# Designing an antibody Fv against a YolD-like protein

The site on this YolD-like protein from Secundilactobacillus posed a largely polar problem. Its strands and a short loop mixed acidic, basic and amide side chains with small hydrophobic patches, so a binder had to replace the hydrogen bonds to water that it displaced. All structures and outcomes here were computed, and none was checked by experiment.

Target: MKNMLENAELTAIEAYQNNQVIEVDYQENAVTAKLTGLVNFVSDHDYFYLTRHGKVTQIHFQDVLNIDILHKKWWQLQLQTV

Starting Fv: VH: QVQLVQSGGEVKKPGASVKVSCKASGYSVRTIVLSWVRQAPGQGLEWMGWIKMRNGATNYEQKFQGRVTMTTDTSTGTAYMELRSLTSDDTAVYYCARIPYVDRDSGGDKLKAVWGQGTTVTVSS VL: DIQLTQSPDSLAVSLGERATINCKSSQSLFSESRGKNLLAWYQQKPGQPPKLLIYWASNRASGVPDRFSGSGSGTDFTLTISSLQAEDVAVYYCQQLYDIPTTFGGGTKVDIK

A model of the two together, with the target as the first chain:
Amino acid sequence: MKNMLENAELTAIEAYQNNQVIEVDYQENAVTAKLTGLVNFVSDHDYFYLTRHGKVTQIHFQDVLNIDILHKKWWQLQLQTV
Amino acid sequence: QVQLVQSGGEVKKPGASVKVSCKASGYSVRTIVLSWVRQAPGQGLEWMGWIKMRNGATNYEQKFQGRVTMTTDTSTGTAYMELRSLTSDDTAVYYCARIPYVDRDSGGDKLKAVWGQGTTVTVSS
Amino acid sequence: DIQLTQSPDSLAVSLGERATINCKSSQSLFSESRGKNLLAWYQQKPGQPPKLLIYWASNRASGVPDRFSGSGSGTDFTLTISSLQAEDVAVYYCQQLYDIPTTFGGGTKVDIK
């Protein structure tokens, strides 16, 4: 539990600092979701904001199931459908 | 596409244990949370608990606490549910099901649900 | 835990007539962050796993005929089959997707009258 929170936070911070695209699988209520986007804010030990096509999603670190930095540039996300 | 394939049906004596397997395929198992749900003959759906495939973290329904153990083998993408100290009241079809999920990258909010085919466990004296 | 109460327990409806199934939740299932009611409906035929019919209270899943519709919000939800067909004989379950443990209604058996 502790290592997963730290890994998610460190990955989000790295992606934010380097303007890298991430893919996040996370739990929201009693469902799971996948979202790819750019990190535009990271709180201390609690959550981050992920932005895709102008929409902002708050994701709490404790809810992260998987987080991967992708080797995509942010403009490649703008070309994907809504 | 994720598919869930379960082990075959079993007949057990009271007091024995049963271990049902559920193999996930067609997607990264690390992102999957699996529920186990059972259904006694003529009865409704009864949630037993869930397990996160990534790290083996579990959440058991209180009724089954102490009798159930859920585990994973990430190398094979297989989840297991073991129920101990069986009685005739445990006769049921046991399902694994991926917790419903949505791919938000498409911009839609389409929910998907995936269930295994079910494993019949019969407990008889 | 969130409790779901379905009514009726069983329902007999003539072919081509409307079937109405209710699901009541012990607390609101509306998610302000999603703008959605976090409720799903399933159809289950004998010997088969449940099949998703409706999600977010009112959205039909792929391949589900137009005669199935969901409505309601907050704590009160309805599944309607506008013109019952022979293949609709099944047990129907609601499921809340709001909180863990995720829970199901007790089921409603639909038969031909």

Numbering runs sequentially along each chain. Binder residues are marked heavy or light, and all others belong to the target.

At the start, heavy CDR-H3 paired backbone to backbone with T32 and K34, while the light chain cradled the N29–A30 loop. Each design was compared with the template, the best sequence up to that point.

## 1. Heavy V102->L, heavy S106->G, light L97->N

In CDR-H3, heavy V102 paired with the T32 and K34 backbone and touched A33, while heavy S106 had no lasting contact. Light L97 in CDR-L3 bonded to the A30 backbone and touched V31.

With these changes, the binder ranked below the template in predicted binding. The contacts survived, and heavy G106 grazed H53. A polar amide beside V31 or a looser loop might have been costly, but the effects could not be separated.

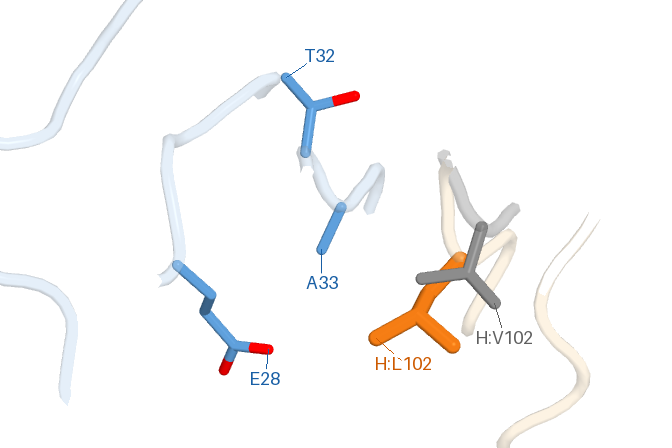
Heavy V102->L near E28, T32 and A33, with the old side chain gray, the new one orange and target residues blue. These views use one predicted model apiece and draw its polar contacts as dashes; some don't hold up in repeat predictions, and the text doesn't count them.

## 2. Heavy S106->I, light L97->F, light Y98->W

Heavy S106 was free of the target, light L97 met A30 and V31, and light Y98 bonded to N29 through its backbone.

Compared with the template, this variant's predicted binding was judged worse. Light F97 added contact with A30, but heavy L111 left V31 and heavy D105 lost its backbone bond to R52. The added bulk may have displaced CDR-H3.

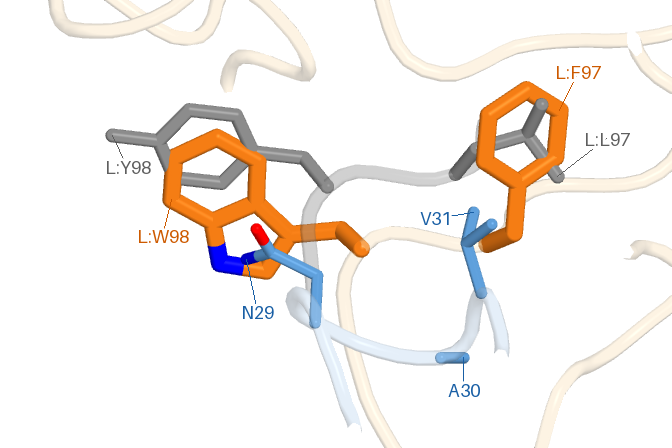
Light L97->F and light Y98->W beside N29, A30 and V31.

## 3. Heavy N55->L

Heavy N55 in CDR-H2 only brushed M4.

The variant was expected to associate as readily as the template. Leucine settled against the methionine, a sensible hydrophobic match, but light I100 left A30 and heavy R104 neared the like-charged K55, perhaps cancelling any gain. The change was dropped.

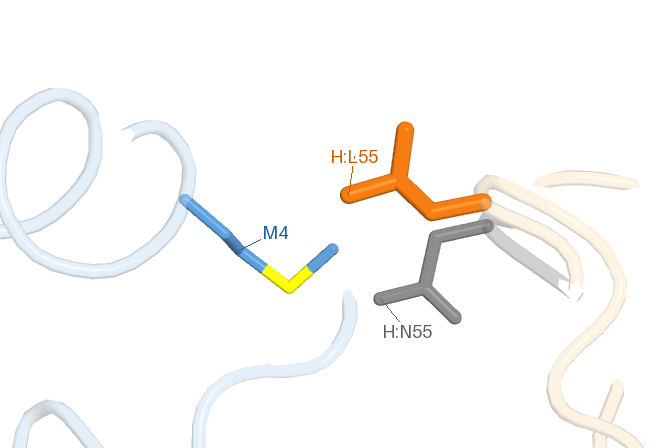
Heavy N55->L beside M4.

## 4. Heavy I99->Q

Heavy I99 in CDR-H3 lay against V31 and T32.

Predicted affinity went up, and this became the template. Glutamine hydrogen-bonded to Q27 and T32 while touching A30 and V31. Its amide probably satisfied polar groups that isoleucine could only cover. Elsewhere, heavy R54 reached M4 and heavy R104 left L35.

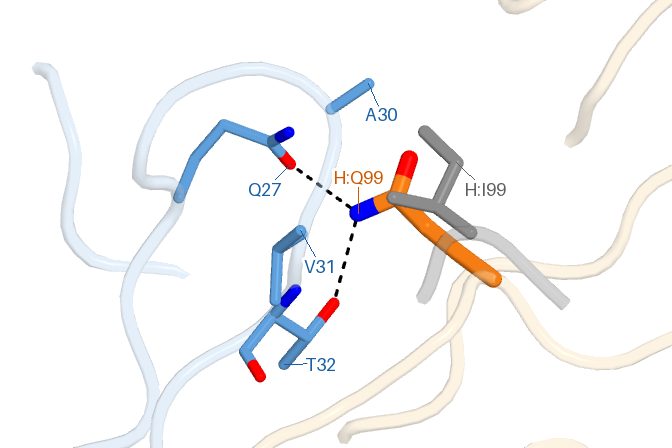
Heavy I99->Q among Q27, A30, V31 and T32.

## 5. Heavy R54->K

Heavy R54 in CDR-H2 rested against M4.

Modelled recognition of the target equalled that of the template, which was retained. Lysine kept the M4 contact and added a hydrogen bond to N66. Either long, basic side chain apparently served.

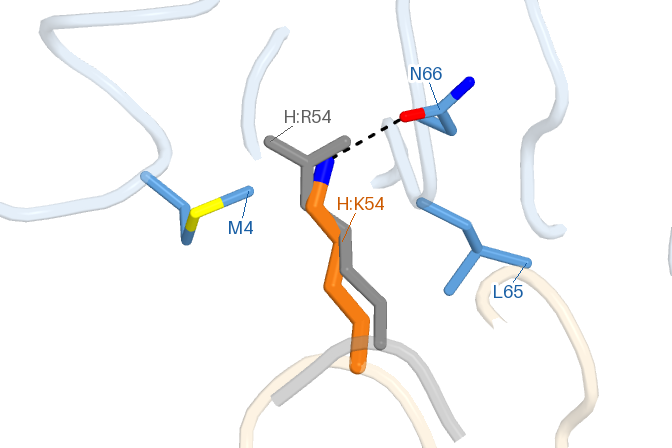
Heavy R54->K near M4, L65 and N66.

## 6. Heavy T31->S, light S31->Y, light R34->W

Heavy T31 in CDR-H1 touched D25 and N66. In CDR-L1, light S31 skimmed N29 and light R34 formed a salt bridge with E28.

Together, the changes presumably made the binder superior, as modelled, and all were carried forward. Heavy S31 hydrogen-bonded to D25. Both new rings hydrogen-bonded to E28 and lay against it, with light Y31 also covering N29 and light W34 reaching V31 and A33.

The E28 salt bridges from light R34 and heavy R104 disappeared, as did V31 contacts from heavy L111 and light W56. Aromatic cover may have outweighed these losses, though no change was tested alone.

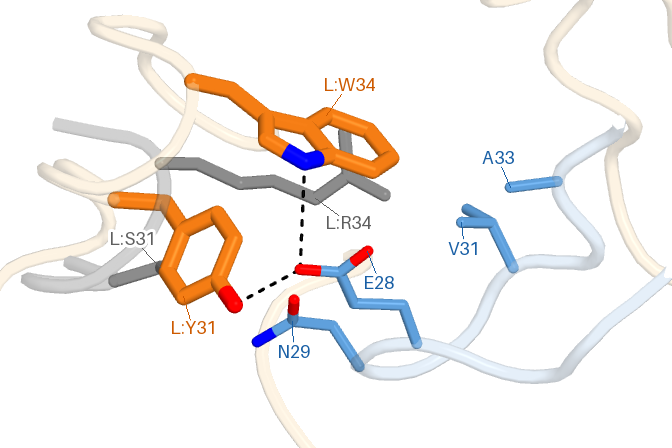
Light R34->W and light S31->Y around E28, N29, V31 and A33.

## 7. Heavy D105->N

Heavy D105 in CDR-H3 formed salt bridges with K34 and R52, bonded to T36 and touched L35, but sat near the acidic E23.

With asparagine, the binder ranked alongside the template in predicted binding, so aspartate stayed. The amide kept the L35 and T36 contacts and hydrogen-bonded to R52. Relief from E23 repulsion may have offset the lost salt bridges, including that between heavy D103 and K34.

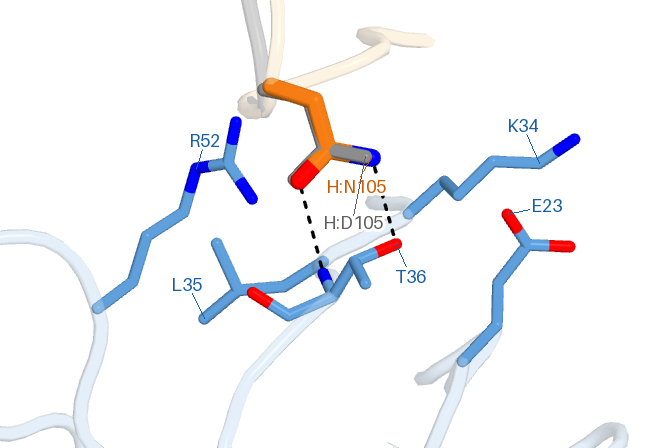
Heavy D105->N among E23, K34, L35, T36 and R52.

## 8. Heavy V102->Y

Heavy V102 now touched V31 and A33, besides pairing with the T32 and K34 backbone.

Against the template, predicted binding was judged better, and the tyrosine was adopted. The backbone pairing persisted, but the ring made no steady target contact, so direct contacts did not explain the gain. Heavy R104 bonded to T57, the light S33 backbone bonded to K55, and light W34 left A33, suggesting that the loops had resettled.

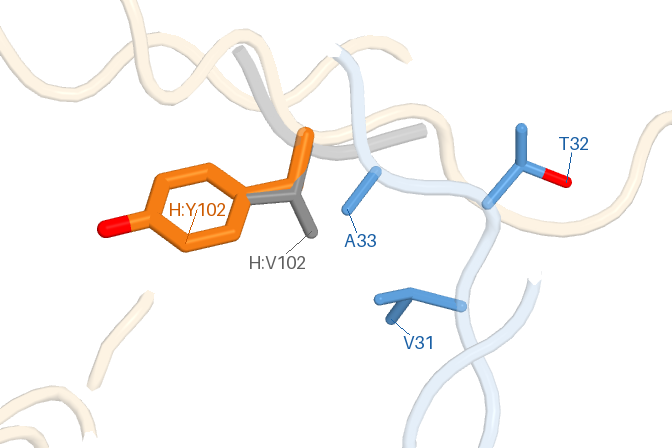
Heavy V102->Y near V31, T32 and A33.

## 9. Light Y31->F

Light Y31 covered E28 and N29 and hydrogen-bonded to E28.

The variant was predicted to associate as readily as the template, which stayed in place. Phenylalanine covered the same residues without the hydrogen bond, and light W34 regained A33. The hydroxyl therefore seemed dispensable.

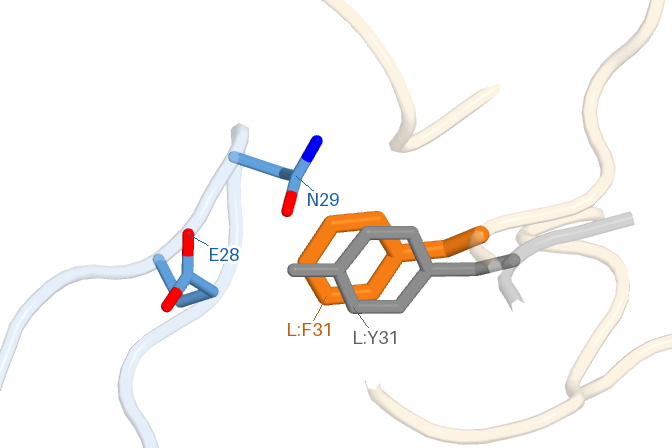
Light Y31->F beside E28 and N29.

## 10. Heavy P100->R, heavy Y101->E, light Y31->K

In CDR-H3, heavy P100 paired with the T32 backbone, and heavy Y101 lay across D25, T32 and K34, hydrogen-bonding to D25. Light Y31 covered E28 and N29.

Predicted affinity fell sharply. Heavy R100 lost the backbone pairing, heavy E101 touched only T32, and heavy Q99 lost its bonds to Q27 and the T32 backbone. Light K31 gained a salt bridge to E28 and a bond to N29, which did not rescue the design. Removing proline's rigidity and placing an acid near D25 were both plausible causes.

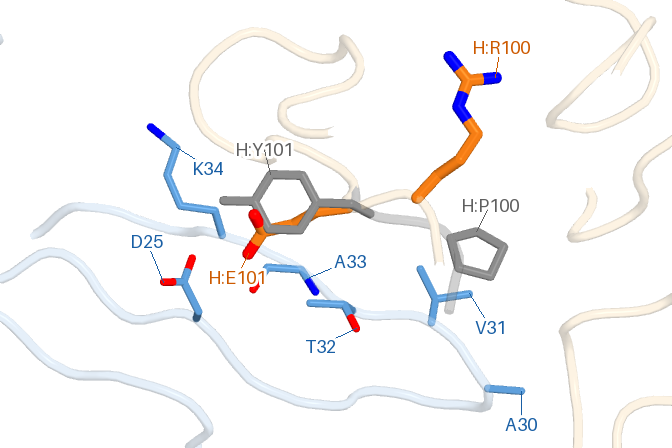
Heavy Y101->E and heavy P100->R near D25 and the stretch from A30 to K34.

## 11. Heavy R54->K

In the current template, heavy R54 touched M4 and bonded to the L65 backbone.

Computed recognition was equal to that of the template, and arginine remained. Lysine kept M4 and bonded to N66 instead of L65, apparently an even exchange.

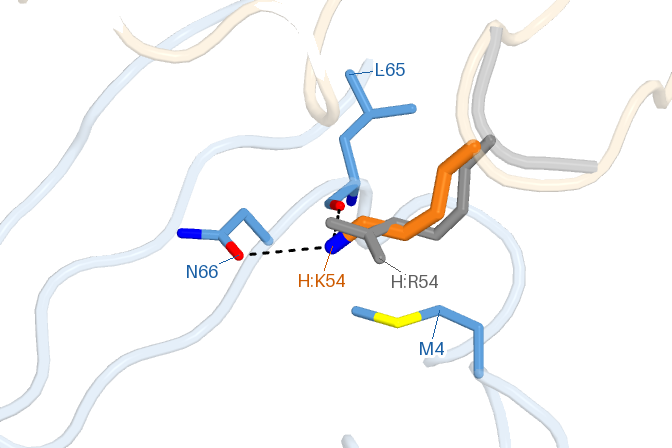
Heavy R54->K beside M4, L65 and N66.

## 12. Heavy Y101->L

Heavy Y101 spanned D25, T32 and K34, with a hydrogen bond to D25.

Leucine presumably made the binder inferior to the template in modelled binding. It touched only T32. This isolated change suggested that tyrosine's broad ring, its hydroxyl or both mattered on this polar surface.

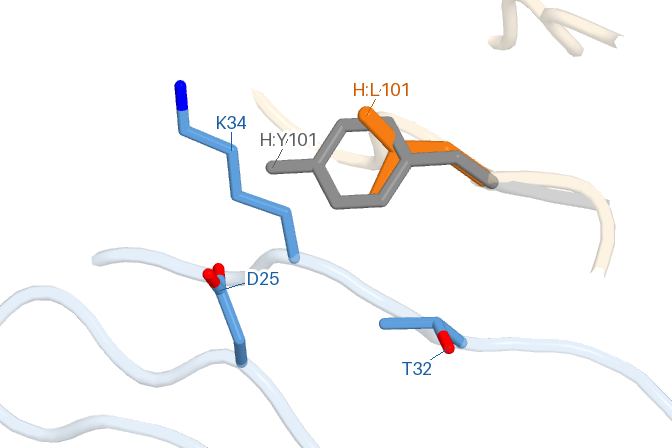
Heavy Y101->L near D25, T32 and K34.

## 13. Heavy V33->I

Heavy V33 in CDR-H1 sat against Q27 and L65.

With isoleucine, the binder ranked level with the template in predicted binding, and valine was kept. The extra carbon found no new partner. Heavy Q99 lost its bond to Q27, suggesting that this bond alone was not essential.

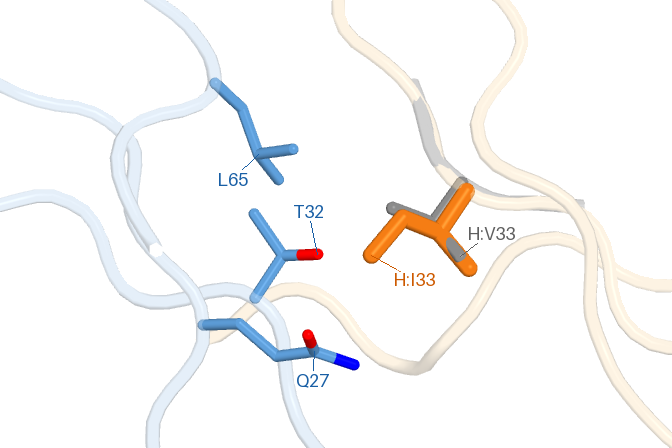
Heavy V33->I near Q27, T32 and L65.

## 14. Heavy Y102->I

Heavy Y102 held T32 and K34 through backbone bonds.

The variant's predicted binding was judged worse than the template's. Isoleucine kept those bonds and touched A33, yet heavy V33 left Q27, and heavy R54 and heavy Q99 lost their bonds to the L65 and T32 backbone, respectively. Tyrosine may have supported the surrounding loops better than aliphatic side chains did.

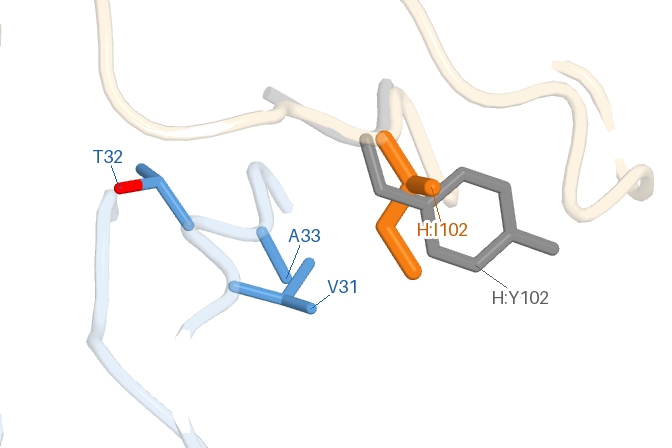
Heavy Y102->I near V31, T32 and A33.

## 15. Heavy S31->R, light Y31->N, light L38->T

Heavy S31 by now only grazed D25, L65 and N66. In CDR-L1, light Y31 covered E28 and N29, and light L38 touched N29.

The variant was expected to associate less readily than the template. Heavy R31 formed salt bridges with E23, D25 and D68, but light N31 scarcely reached the target and light T38 lost contact. Heavy R54 and heavy Q99 also lost bonds to the target backbone. Uncovering E28 and N29 may have cost more than the charge pairs returned, though arginine's own effect remained unknown.

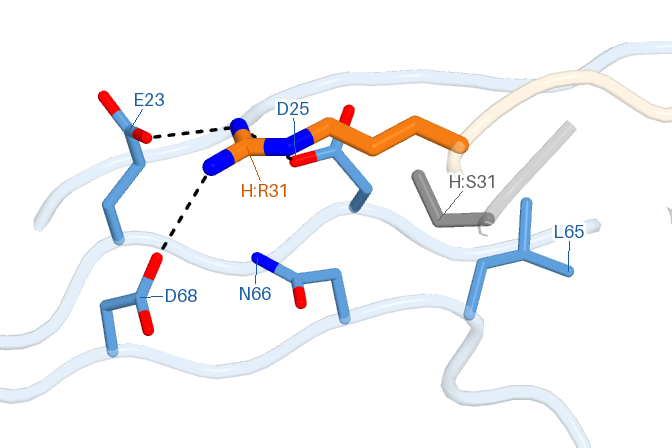
Heavy S31->R among E23, D25, L65, N66 and D68.

## 16. Light I100->T

Light I100 in CDR-L3 touched A30.

Predicted affinity stayed about the same, and the template was unchanged. Threonine only brushed N29 and A30, and heavy D103 lay less closely against K34. The small hydrophobic contact probably contributed little.

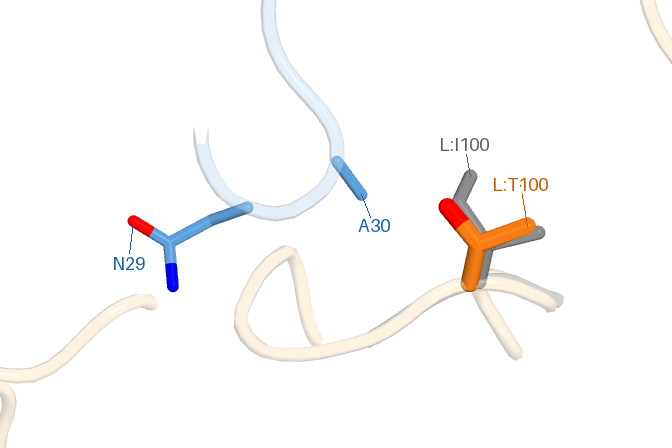
Light I100->T beside N29 and A30.

## 17. Light Y98->I

Light Y98 in CDR-L3 bonded to N29 through its backbone.

Modelled recognition matched that of the template, so tyrosine stayed. Isoleucine made the same bond, which evidently needed no ring.

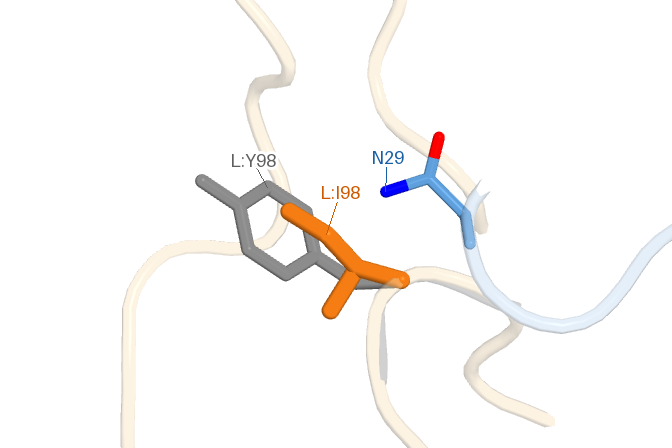
Light Y98->I beside N29.

## 18. Light Y98->H

Light Y98 again began with only its backbone bond to N29.

Histidine presumably left the binder on par with the template in predicted binding and was not adopted. The bond persisted, as with isoleucine and tryptophan, consistent with a role independent of the side chain.

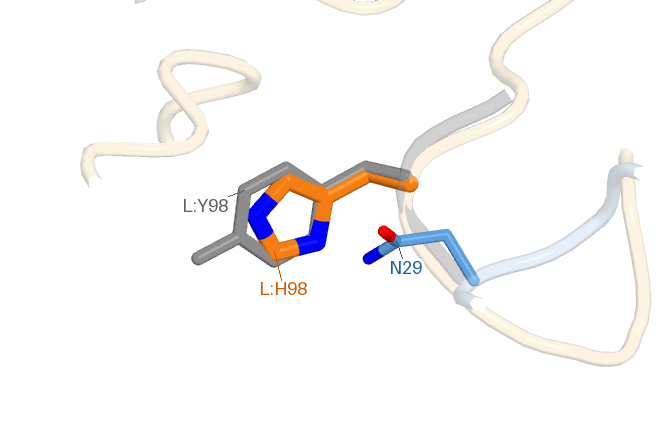
Light Y98->H beside N29.

## The final design

Design 8 was the best overall, combining heavy T31->S, heavy I99->Q, heavy V102->Y, light S31->Y and light R34->W. It was predicted to bind far better than the starting Fv, with a confidently modelled interface.

Final Fv: VH: QVQLVQSGGEVKKPGASVKVSCKASGYSVRSIVLSWVRQAPGQGLEWMGWIKMRNGATNYEQKFQGRVTMTTDTSTGTAYMELRSLTSDDTAVYYCARQPYYDRDSGGDKLKAVWGQGTTVTVSS VL: DIQLTQSPDSLAVSLGERATINCKSSQSLFYESWGKNLLAWYQQKPGQPPKLLIYWASNRASGVPDRFSGSGSGTDFTLTISSLQAEDVAVYYCQQLYDIPTTFGGGTKVDIK

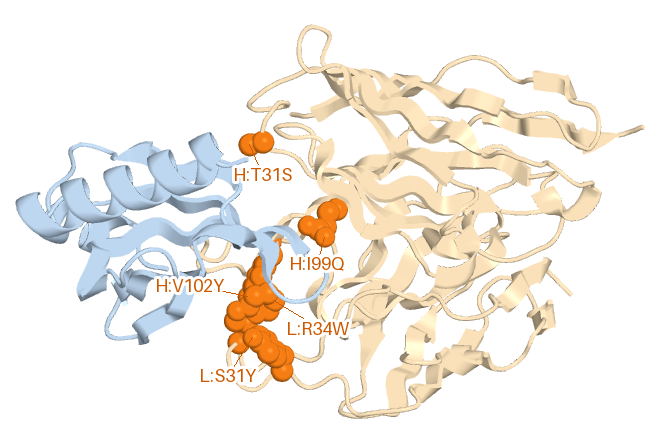
The final complex, with the target pale blue, the binder pale orange and side chains that differ from the start as orange spheres.

## What this target wants from a binder

The predictions favored a CDR-H3 that paired with the T32 and K34 backbone through heavy P100, heavy Y102 and heavy R104. Single changes supported glutamine at heavy 99 for polar contact around T32, tyrosine at heavy 101 across D25, T32 and K34, and tyrosine at heavy 102, whose benefit seemed indirect. Heavy 105 accepted aspartate or asparagine beside T36 and R52.

On the light chain, they favored aromatic cover around E28, N29 and V31, with tyrosine or phenylalanine at light 31 and tryptophan at light 34, although the tryptophan was never tested alone. Light L97 was best left in place on the limited evidence of combined changes. Heavy 33, 54 and 55 and light 98 and 100 tolerated the single substitutions tried.

The predictions argued against aliphatic replacements for the tyrosines at heavy 101 and 102, and against combinations that gained salt bridges while giving up backbone pairing or aromatic cover.